Nanobody mutations against a DUF6782 domain-containing protein

The target is an archaeal DUF6782 domain-containing protein: MNSKERLKLSWKITNHINKKFCKNRLIIDKILFFNSIRKSKGCGVVHGFYDSNSKMIGIKNDISLIEQIETLCHELTHAYQHQIEKNNKLVHNKVGNKIFSKFMKSTEDILKISLSR

The starting nanobody, numbered sequentially like the target: DVQLVESGGGLVQPGGSLRLSCAYSGSTFFIYNIDWYRQAPGKERELVAGINLGLLGEADSTNYADSVKGRFTISRDSAKNTVYLQMNSLKPEDTAVYYCNARKPGFYGKESYWGQGTQVTVSS

This is the structural model for those sequences.
């Protein structure tokens, strides 16, 4: 899939999750794909981000489609924590994992429908 | 939750062939990679071959350790949820327990699942 097709898929997933789990109240102003920029110090490779101020999601370009879908659902989980749960601290905890798992399962379901017809 | 079951190991003479199978089951839709590793007695587990699984019409891609290139072939039958390792021109140094490993996404980081392994012995 080219980058335009991956962006269209990302919005399809986002809009589906928003409708199904967020009553369309989730605000994502932009989804963009970025190339790696070498960091001088810090953690390992960053696959994506959610920026709570701008409500933007970034997804790394040079990873597999499956990894990009996971990254999107991961950052949508953080958007949910921020905007729906009203939590200013975006955390990796048991509640977050449950939300992420629901987003991933729902994404699997819409992708399976597309593959079957 | 993913389960992996390896099979197809055994005793074979140098120059012989074996085909290993890795059957995967459970929550498998988002598995993006399956690797074969091997571990000989007293040695560290080493990567032998890997397959990156395509989604939505994307092709699978494969990679091999230098020591097995041209002799081993990794492949997938997605209808059977099985990855194969065809091992040709086997050498005594290929003797090891062979493990398959599957990787899928997880909230705390990528999740890795291992089979219990299958013994391959190459001996005259």
């Amino acid at each position: 899939m080219n980058s335009k097709e991956r962006l269209k898929l990302s919005w399809k997933i986002t809009n589906h999750i928003n409708k199904k789990f967020c009553k369309n109240r989730l605000i994502i102003d932009k989804i963009l794909f970025f190339n790696s920029i070498r960091k001088s110090k810090g953690c390992g490779v960053v696959h994506g981000f959610y920026d709570s101020n701008s409500k933007m999601i970034g997804i790394k370009n040079d990873i597999s489609l499956i990894e990009q879908i996971e990254t999107l659902c991961h950052e949508l989980t953080h958007a949910y924590q921020h905007q729906i749960e009203k939590n200013n601290k975006l955390v990796h905890n048991k509640v977050g994992n449950k939300i992420f798992s629901k987003f991933m399962k729902s994404t699997e379901d819409i992708l399976k429908i597309s593959l079957s017809r | 939750d993913v389960q992996l079951v390896e099979s197809g190991g055994g005793l074979v003479q140098p120059g012989g062939s074996l085909r290993l199978s890795c059957a995967y089951s459970g929550s498998t839709f988002f598995i993006y990679n399956i690797d074969w590793y091997r571990q000989a007695p007293g040695k560290e587990r080493e990567l032998v071959a890997g397959i990156n699984l395509g989604l939505l019409g994307e092709a699978d891609s494969t990679n091999y350790a230098d020591s097995v290139k041209g002799r081993f072939t990794i492949s997938r039958d997605s209808a059977k949820n099985t990855v194969y390792l065809q091992m040709n021109s086997l050498k005594p140094e290929d003797t090891a327990v062979y493990y398959c490993n599957a990787r899928k996404p997880g909230f705390y980081g990528k999740e890795s699942y291992w089979g219990q392994g299958t013994q391959v012995t190459v001996s005259s």

All structures and effects on binding are computed predictions, not measurements.

Problem: What does p.Phe29Met in the binder's CDR1 do to the starting design?

Solution: Predicted affinity falls sharply, and the mutation is dropped. Phe29 lies against target Glu108, Leu111, Lys112 and Leu115. Flexible methionine may fit this helical patch less snugly, though no reliable pose emerges to show it.

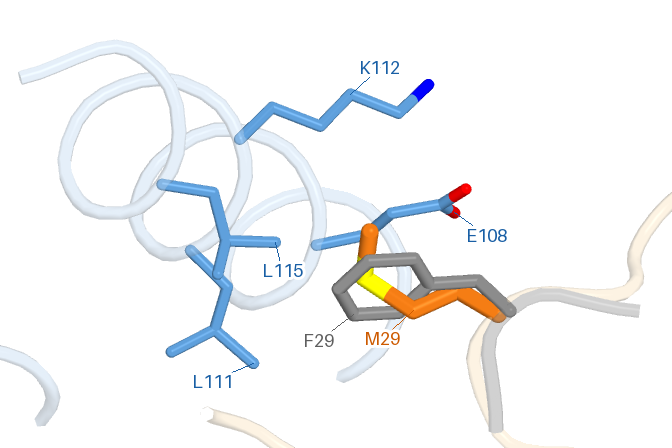
p.Phe29Met near target Leu111 and Leu115, with old side chains gray, new ones orange and target residues blue. The close-ups each come from a single predicted structure, whose polar contacts are dashed; the description keeps to bonds found in a majority of the models.

Problem: How does the starting design take p.Phe29Ile/p.Phe30Met/p.Tyr32Arg?

Solution: The set is predicted to destabilize the complex severely and is discarded. Binder Phe30 touches target Ile66, Ile69, Met104 and Glu108, while Tyr32 meets Ile66 and Glu67. CDR1 loses its aromatic rings, but with placement uncertain, no single mutation can be blamed.

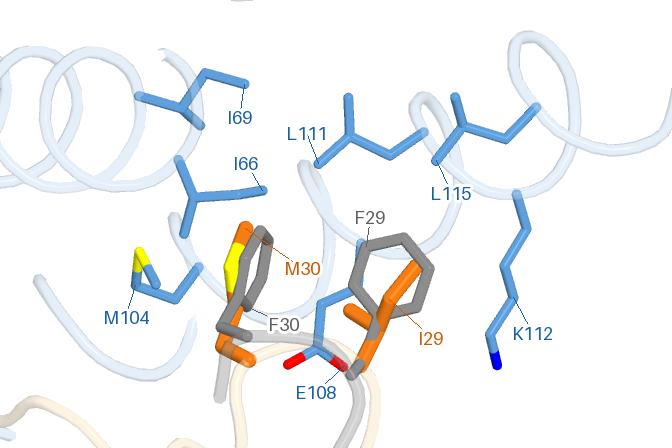
p.Phe30Met and p.Phe29Ile near target Ile66, Met104 and Leu111.

Problem: What follows from p.Phe29Ile/p.Asn33Thr/p.Tyr108Ser?

Solution: Predicted affinity is far lower, so the starting design stays. Binder Asn33 has no steady contact, but CDR3's Tyr108 rests against target His92, Asn93 and Asn97 and hydrogen-bonds to the Asn93 and Lys94 backbone. Serine probably cannot reach as far, although no dependable pose separates this from the other mutations.

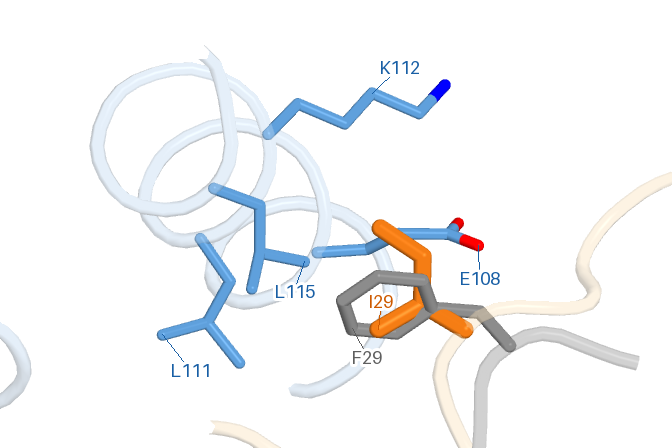
p.Phe29Ile near target Glu108, Leu111, Lys112 and Leu115.

Problem: What is the effect of p.Tyr32Leu/p.Leu56Tyr/p.Glu58Met/p.Phe107Lys?

Solution: It is predicted to be highly deleterious and is rejected. In CDR2, Leu56 touches target Met1, Leu65 and Leu115, and Glu58 forms a salt bridge with target Arg6. Binder Phe107 nestles among target His74, Thr77, His78, His92, Gly96, Asn97 and Phe100. Putting charge in that ring-lined pocket is plausibly costly, but the variant cannot be placed reliably.

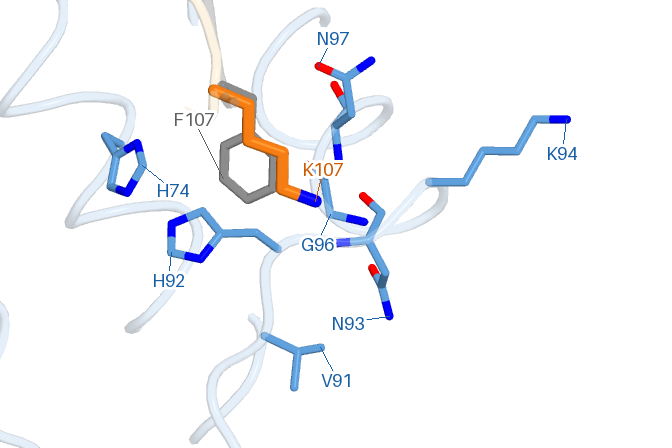
p.Phe107Lys laid onto the earlier pose, near target His74, His92 and Asn97.

Problem: What about p.Phe30Leu alone?

Solution: It is predicted to diminish binding greatly and is set aside. No trustworthy pose results. Smaller leucine may cover target Ile69 and Met104 too poorly for the starting design's other contacts to compensate.

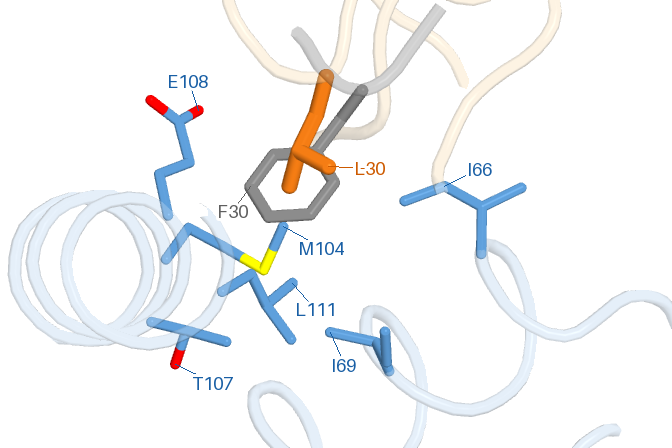
p.Phe30Leu near target Ile66, Ile69 and Met104.

Problem: How does p.Ser27Arg/p.Phe30Leu/p.Tyr32Lys compare with the start?

Solution: Predicted affinity rises, making this the working design. Where Ser27 had no steady contact, Arg27 forms salt bridges with target Glu108 and Asp109 and hydrogen-bonds to the Lys105 backbone. Binder Lys32 pairs with target Glu70, while Lys110 loses target Glu67. Leu30 gives up target Ile69 and Met104, but its backbone bonds to Glu108. Since leucine alone fared poorly, the added positive charges probably compensate by matching the target's acids.

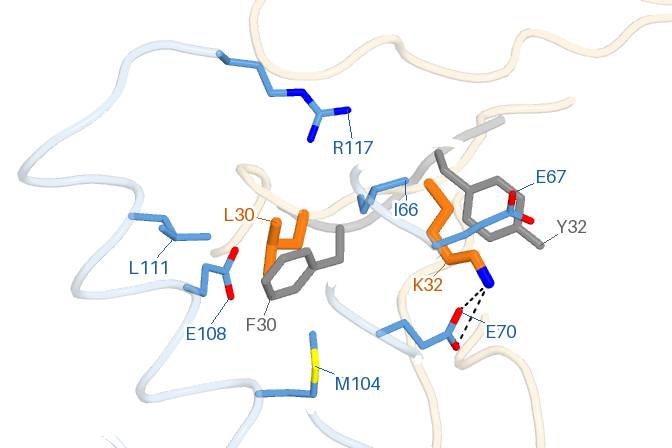
p.Phe30Leu and p.Tyr32Lys near target Ile66, Glu70 and Glu108.

Problem: What does p.Phe29Leu do to this working design?

Solution: It is predicted to be neutral and is not adopted. Leucine keeps the backbone hydrogen bond to target Glu108 and the contacts with Leu111 and Lys112, exchanging Ser116 for Leu115. A ring seems dispensable here.

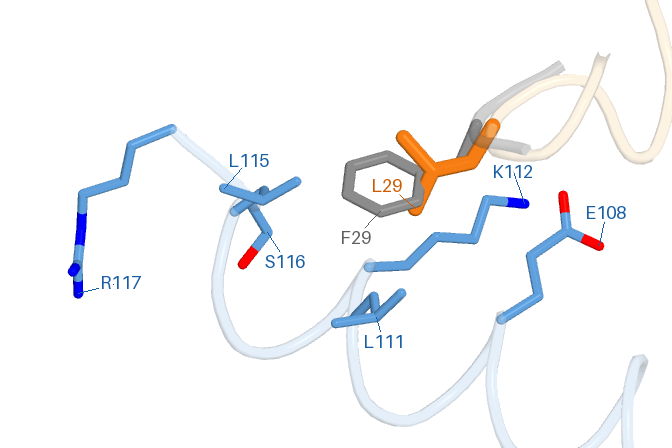
p.Phe29Leu near target Leu111, Lys112 and Leu115.

Problem: What comes of p.Ser112Asp in CDR3?

Solution: The mutation is predicted to stabilize the complex and joins the working design. Neither serine nor aspartate steadily touches the target. Binder Phe107 picks up target His78, but also does so in the preceding neutral design, so contacts leave the gain unexplained.

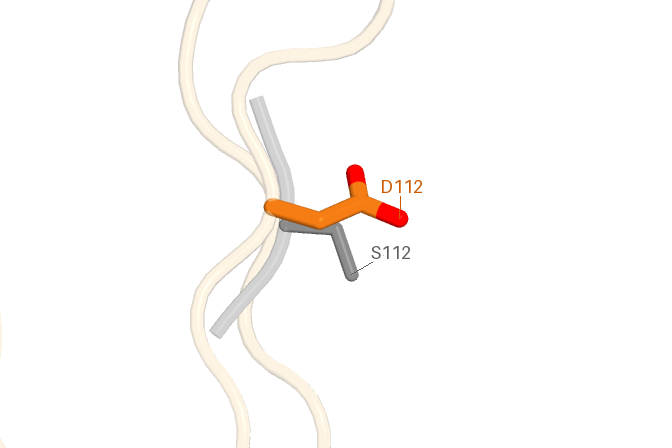
p.Ser112Asp, with no target residue close enough to draw.

Problem: How does p.Leu30Ile/p.Phe107Trp/p.Tyr108Thr fare?

Solution: Predicted affinity drops steeply, and the set is discarded. Trp107 keeps the pocket contacts and adds a hydrogen bond to the target Asn93 backbone. However, Thr108 loses target His92 and Asn97, Ile30 lacks the backbone bond to target Glu108, and Arg27 releases the target Lys105 backbone. These losses may together outweigh the new bond.

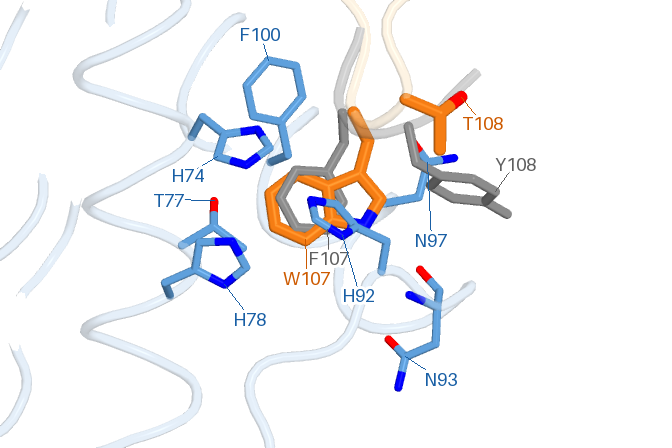
p.Phe107Trp and p.Tyr108Thr near target His74, His92 and Asn97.

Problem: What happens with p.Leu30Trp/p.Leu55Phe/p.Tyr108Phe?

Solution: Predicted affinity is essentially unchanged, as is the working design. Trp30 reaches target Ile69, Met104 and Thr107, Phe55 adds Ile69 and Leu111, and Phe108 adds Asn93. Meanwhile binder Arg27 loses target Glu108 and its bond to Lys105, so extra packing may merely offset lost polar contacts.

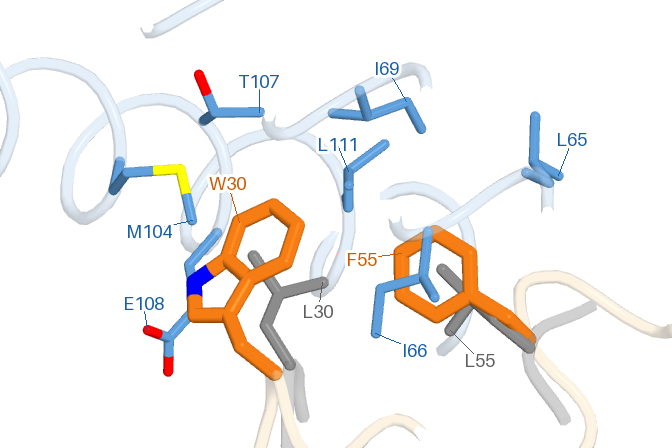
p.Leu30Trp and p.Leu55Phe near target Ile66, Ile69 and Leu111.

Problem: What does p.Arg27Ser/p.Leu30Phe/p.Lys32Tyr/p.Leu53Phe do?

Solution: It is predicted to destabilize the complex strongly and is not kept. Phe30 regains target Ile69 and Met104, and Phe53 only grazes Ile66. The salt bridges to target Glu70, Glu108 and Asp109 from binder positions 27 and 32 vanish, suggesting that restored rings cannot replace them.

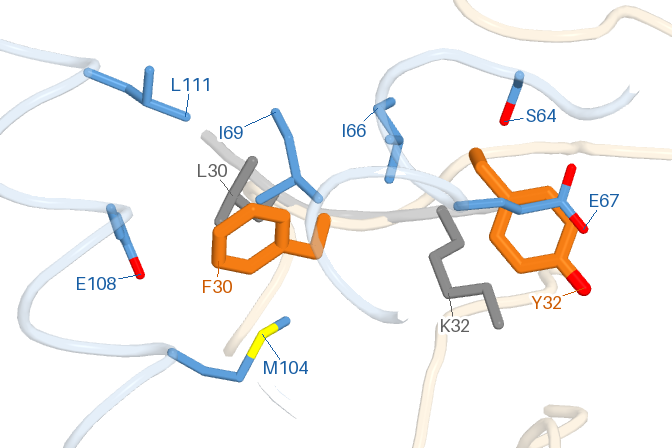
p.Leu30Phe and p.Lys32Tyr near target Ile66, Glu67 and Met104.

Problem: What is the outcome of p.Phe29Leu/p.Asn33Ser/p.Asn52Arg/p.Tyr108Ala?

Solution: The combination is predicted to boost binding and becomes the working design. Leu29 preserves phenylalanine's contacts, and Ser33 makes no steady ones. Arg52 forms a salt bridge with target Glu67, which Asn52 did not reach. Ala108 still touches target His92, and its backbone bonds to Asn97. The backbone bond to target Glu108 from binder Leu30 gives way to one from Thr28. The new charge pair plausibly helps, though it is never tested alone.

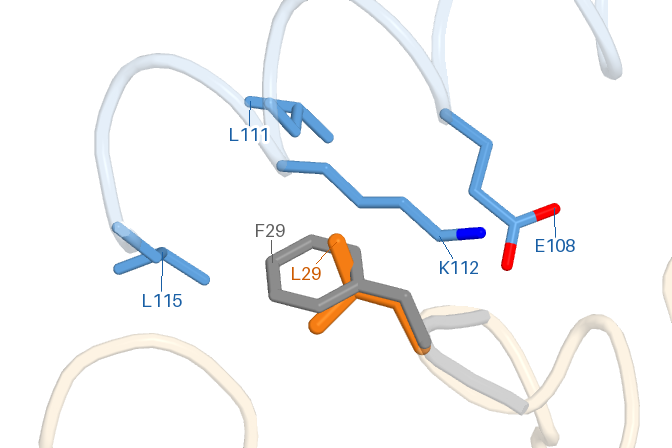
p.Phe29Leu near target Glu108, Leu111 and Leu115.

Problem: How does this design respond to p.Arg27Ser/p.Leu30Phe/p.Lys32Tyr/p.Ala108Tyr?

Solution: Predicted affinity is much lower, and the reversions are rejected. Phe30 covers more nonpolar surface, and Tyr108 again bonds to the target Asn93 and Lys94 backbone. Yet Ser27 only brushes the target, Tyr32 offers target Glu70 a hydrogen bond instead of a salt bridge, and binder Lys104 loses target Glu108. Lost charge pairing is the likely cost.

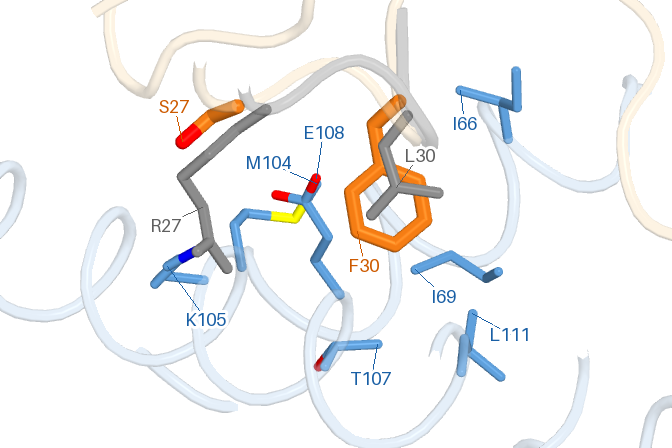
p.Leu30Phe and p.Arg27Ser near target Met104, Lys105 and Glu108.

Problem: What results from p.Arg27Thr/p.Leu56Thr/p.Glu58Tyr/p.Pro105Ala?

Solution: The set is predicted to be severely deleterious and is dropped. It removes Arg27's charge, shortens Leu56, replaces Glu58, now bonded to the target Leu65 backbone, and trims Pro105, which lies against target Glu70, Phe100 and Met104. Without a credible pose, their shares are unknown.

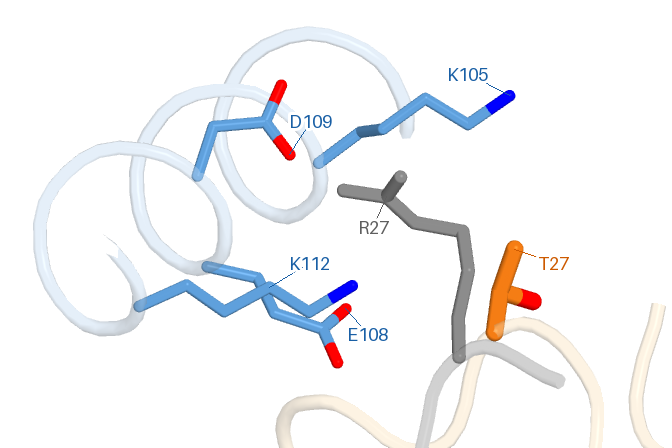
p.Arg27Thr laid onto the earlier pose, near target Glu108 and Asp109.

Problem: How does p.Arg27Thr/p.Leu29Pro/p.Leu30Val/p.Glu58Ala compare?

Solution: Predicted affinity falls far below that of the working design, which stays. The binder shifts, and Thr27 and Ala58 have no steady contacts. Val30 touches target Ile66 and Glu108. Pro29 loses target Leu111, Lys112 and Leu115 and, lacking an amide hydrogen, cannot donate a backbone bond to Glu108. Several anchors seem to loosen together.

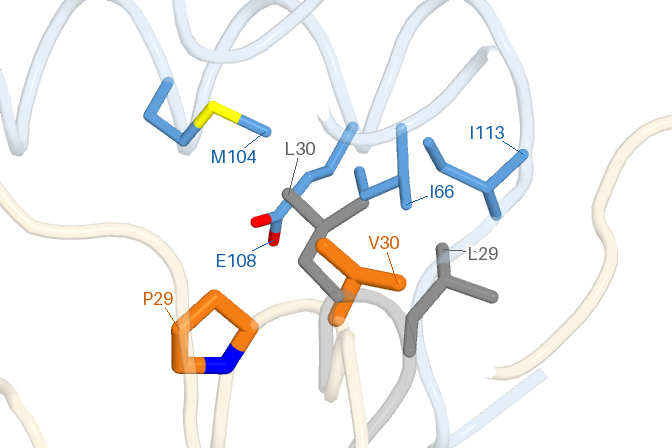
p.Leu29Pro and p.Leu30Val near target Ile66 and Glu108, with the old binder laid onto the new pose.

Problem: What does p.Leu55Tyr/p.Glu58Arg/p.Pro105Asp/p.Phe107Tyr bring?

Solution: It is predicted to diminish binding drastically and is discarded. Binder Leu55 normally touches target Leu65 and Ile66, and the charge beside target Leu65 is reversed at binder position 58. Asp105 might repel target Glu70, and Tyr107's hydroxyl might crowd the pocket, but no reliable pose supports either guess.

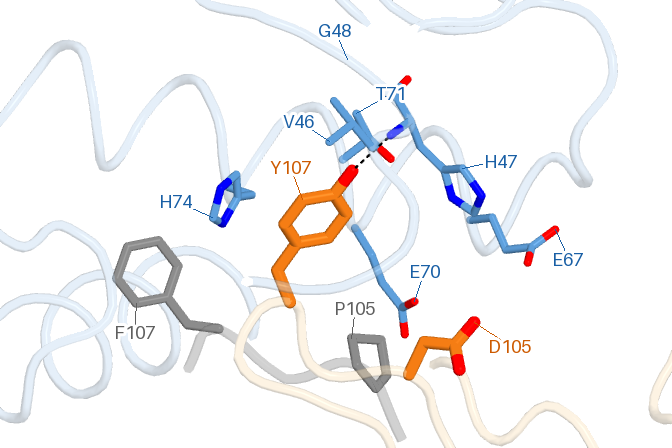
p.Phe107Tyr and p.Pro105Asp near target Glu70 and His74.

Problem: What is the effect of p.Arg27Ser/p.Leu29Ile/p.Ala108Asp/p.Glu111Tyr?

Solution: A large fall in affinity is predicted, so nothing is carried forward. Ile29 keeps leucine's packing but not its backbone bond to target Glu108, and Ser27 forms no salt bridges. Asp108 loses target His92 and merely skims Asn97, while Tyr111 hardly reaches target Ser101. The polar losses probably add up.

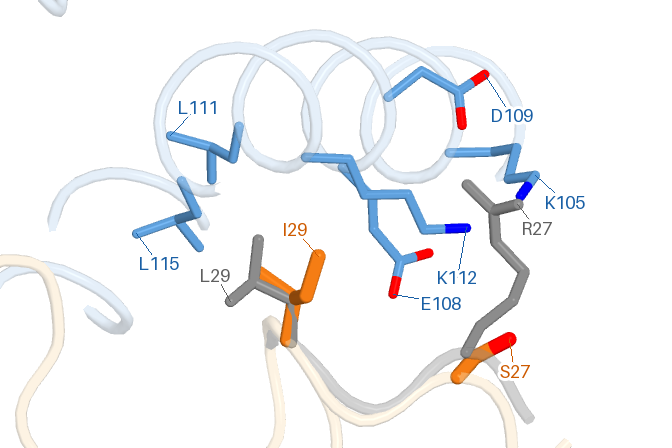
p.Leu29Ile and p.Arg27Ser near target Glu108, Asp109 and Leu111.

Problem: What does p.Arg27Ser do alone?

Solution: Predicted affinity is lower, and arginine stays. Serine loses target Lys105, Glu108 and Asp109. Binder Thr28 and Leu29 also lose their backbone bonds to target Glu108, suggesting that Arg27 holds CDR1 in place despite the like charge of nearby target Lys112.

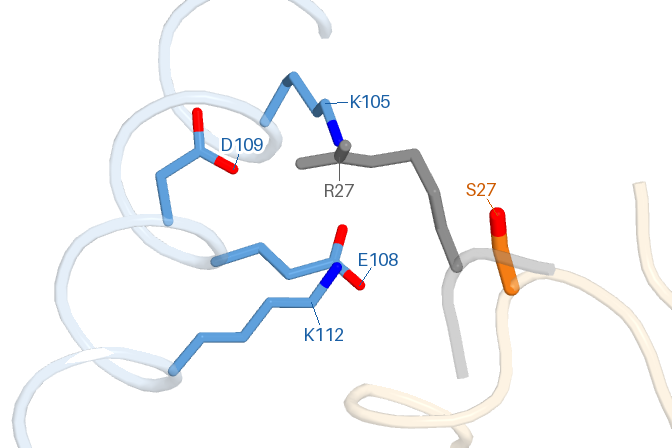
p.Arg27Ser near target Lys105, Glu108, Asp109 and Lys112.

The best design, with far higher predicted affinity than the start, carries p.Ser27Arg/p.Phe29Leu/p.Phe30Leu/p.Tyr32Lys/p.Asn33Ser/p.Asn52Arg/p.Tyr108Ala/p.Ser112Asp: DVQLVESGGGLVQPGGSLRLSCAYSGRTLLIKSIDWYRQAPGKERELVAGIRLGLLGEADSTNYADSVKGRFTISRDSAKNTVYLQMNSLKPEDTAVYYCNARKPGFAGKEDYWGQGTQVTVSS

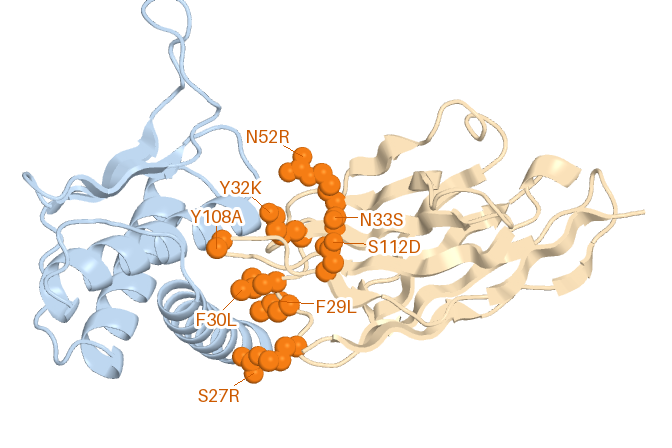
The final complex, with the target pale blue, the binder pale orange and mutated side chains as orange spheres.

The predictions favor positive binder side chains facing the target's acids: Arg27 at Glu108 and Asp109, Lys32 at Glu70, Arg52 at Glu67 and Lys104 at Glu108. Of these, only Arg27 is tested alone. They also favor leucine or phenylalanine at binder position 29 against target Leu111 and Leu115, Leu55 and Leu56 around target Leu65, Pro105 by target Met104, and Phe107 in the pocket of target His74, His92 and Phe100. Binder position 108 can be small, and Asp112 helps for unclear reasons.

They disfavor removing Arg27, placing methionine at binder position 29, and shrinking Phe30 without the accompanying positive charges. On weaker evidence from combined mutations, avoid proline at binder position 29, aspartate at 105 and replacements for Glu58 or Phe107.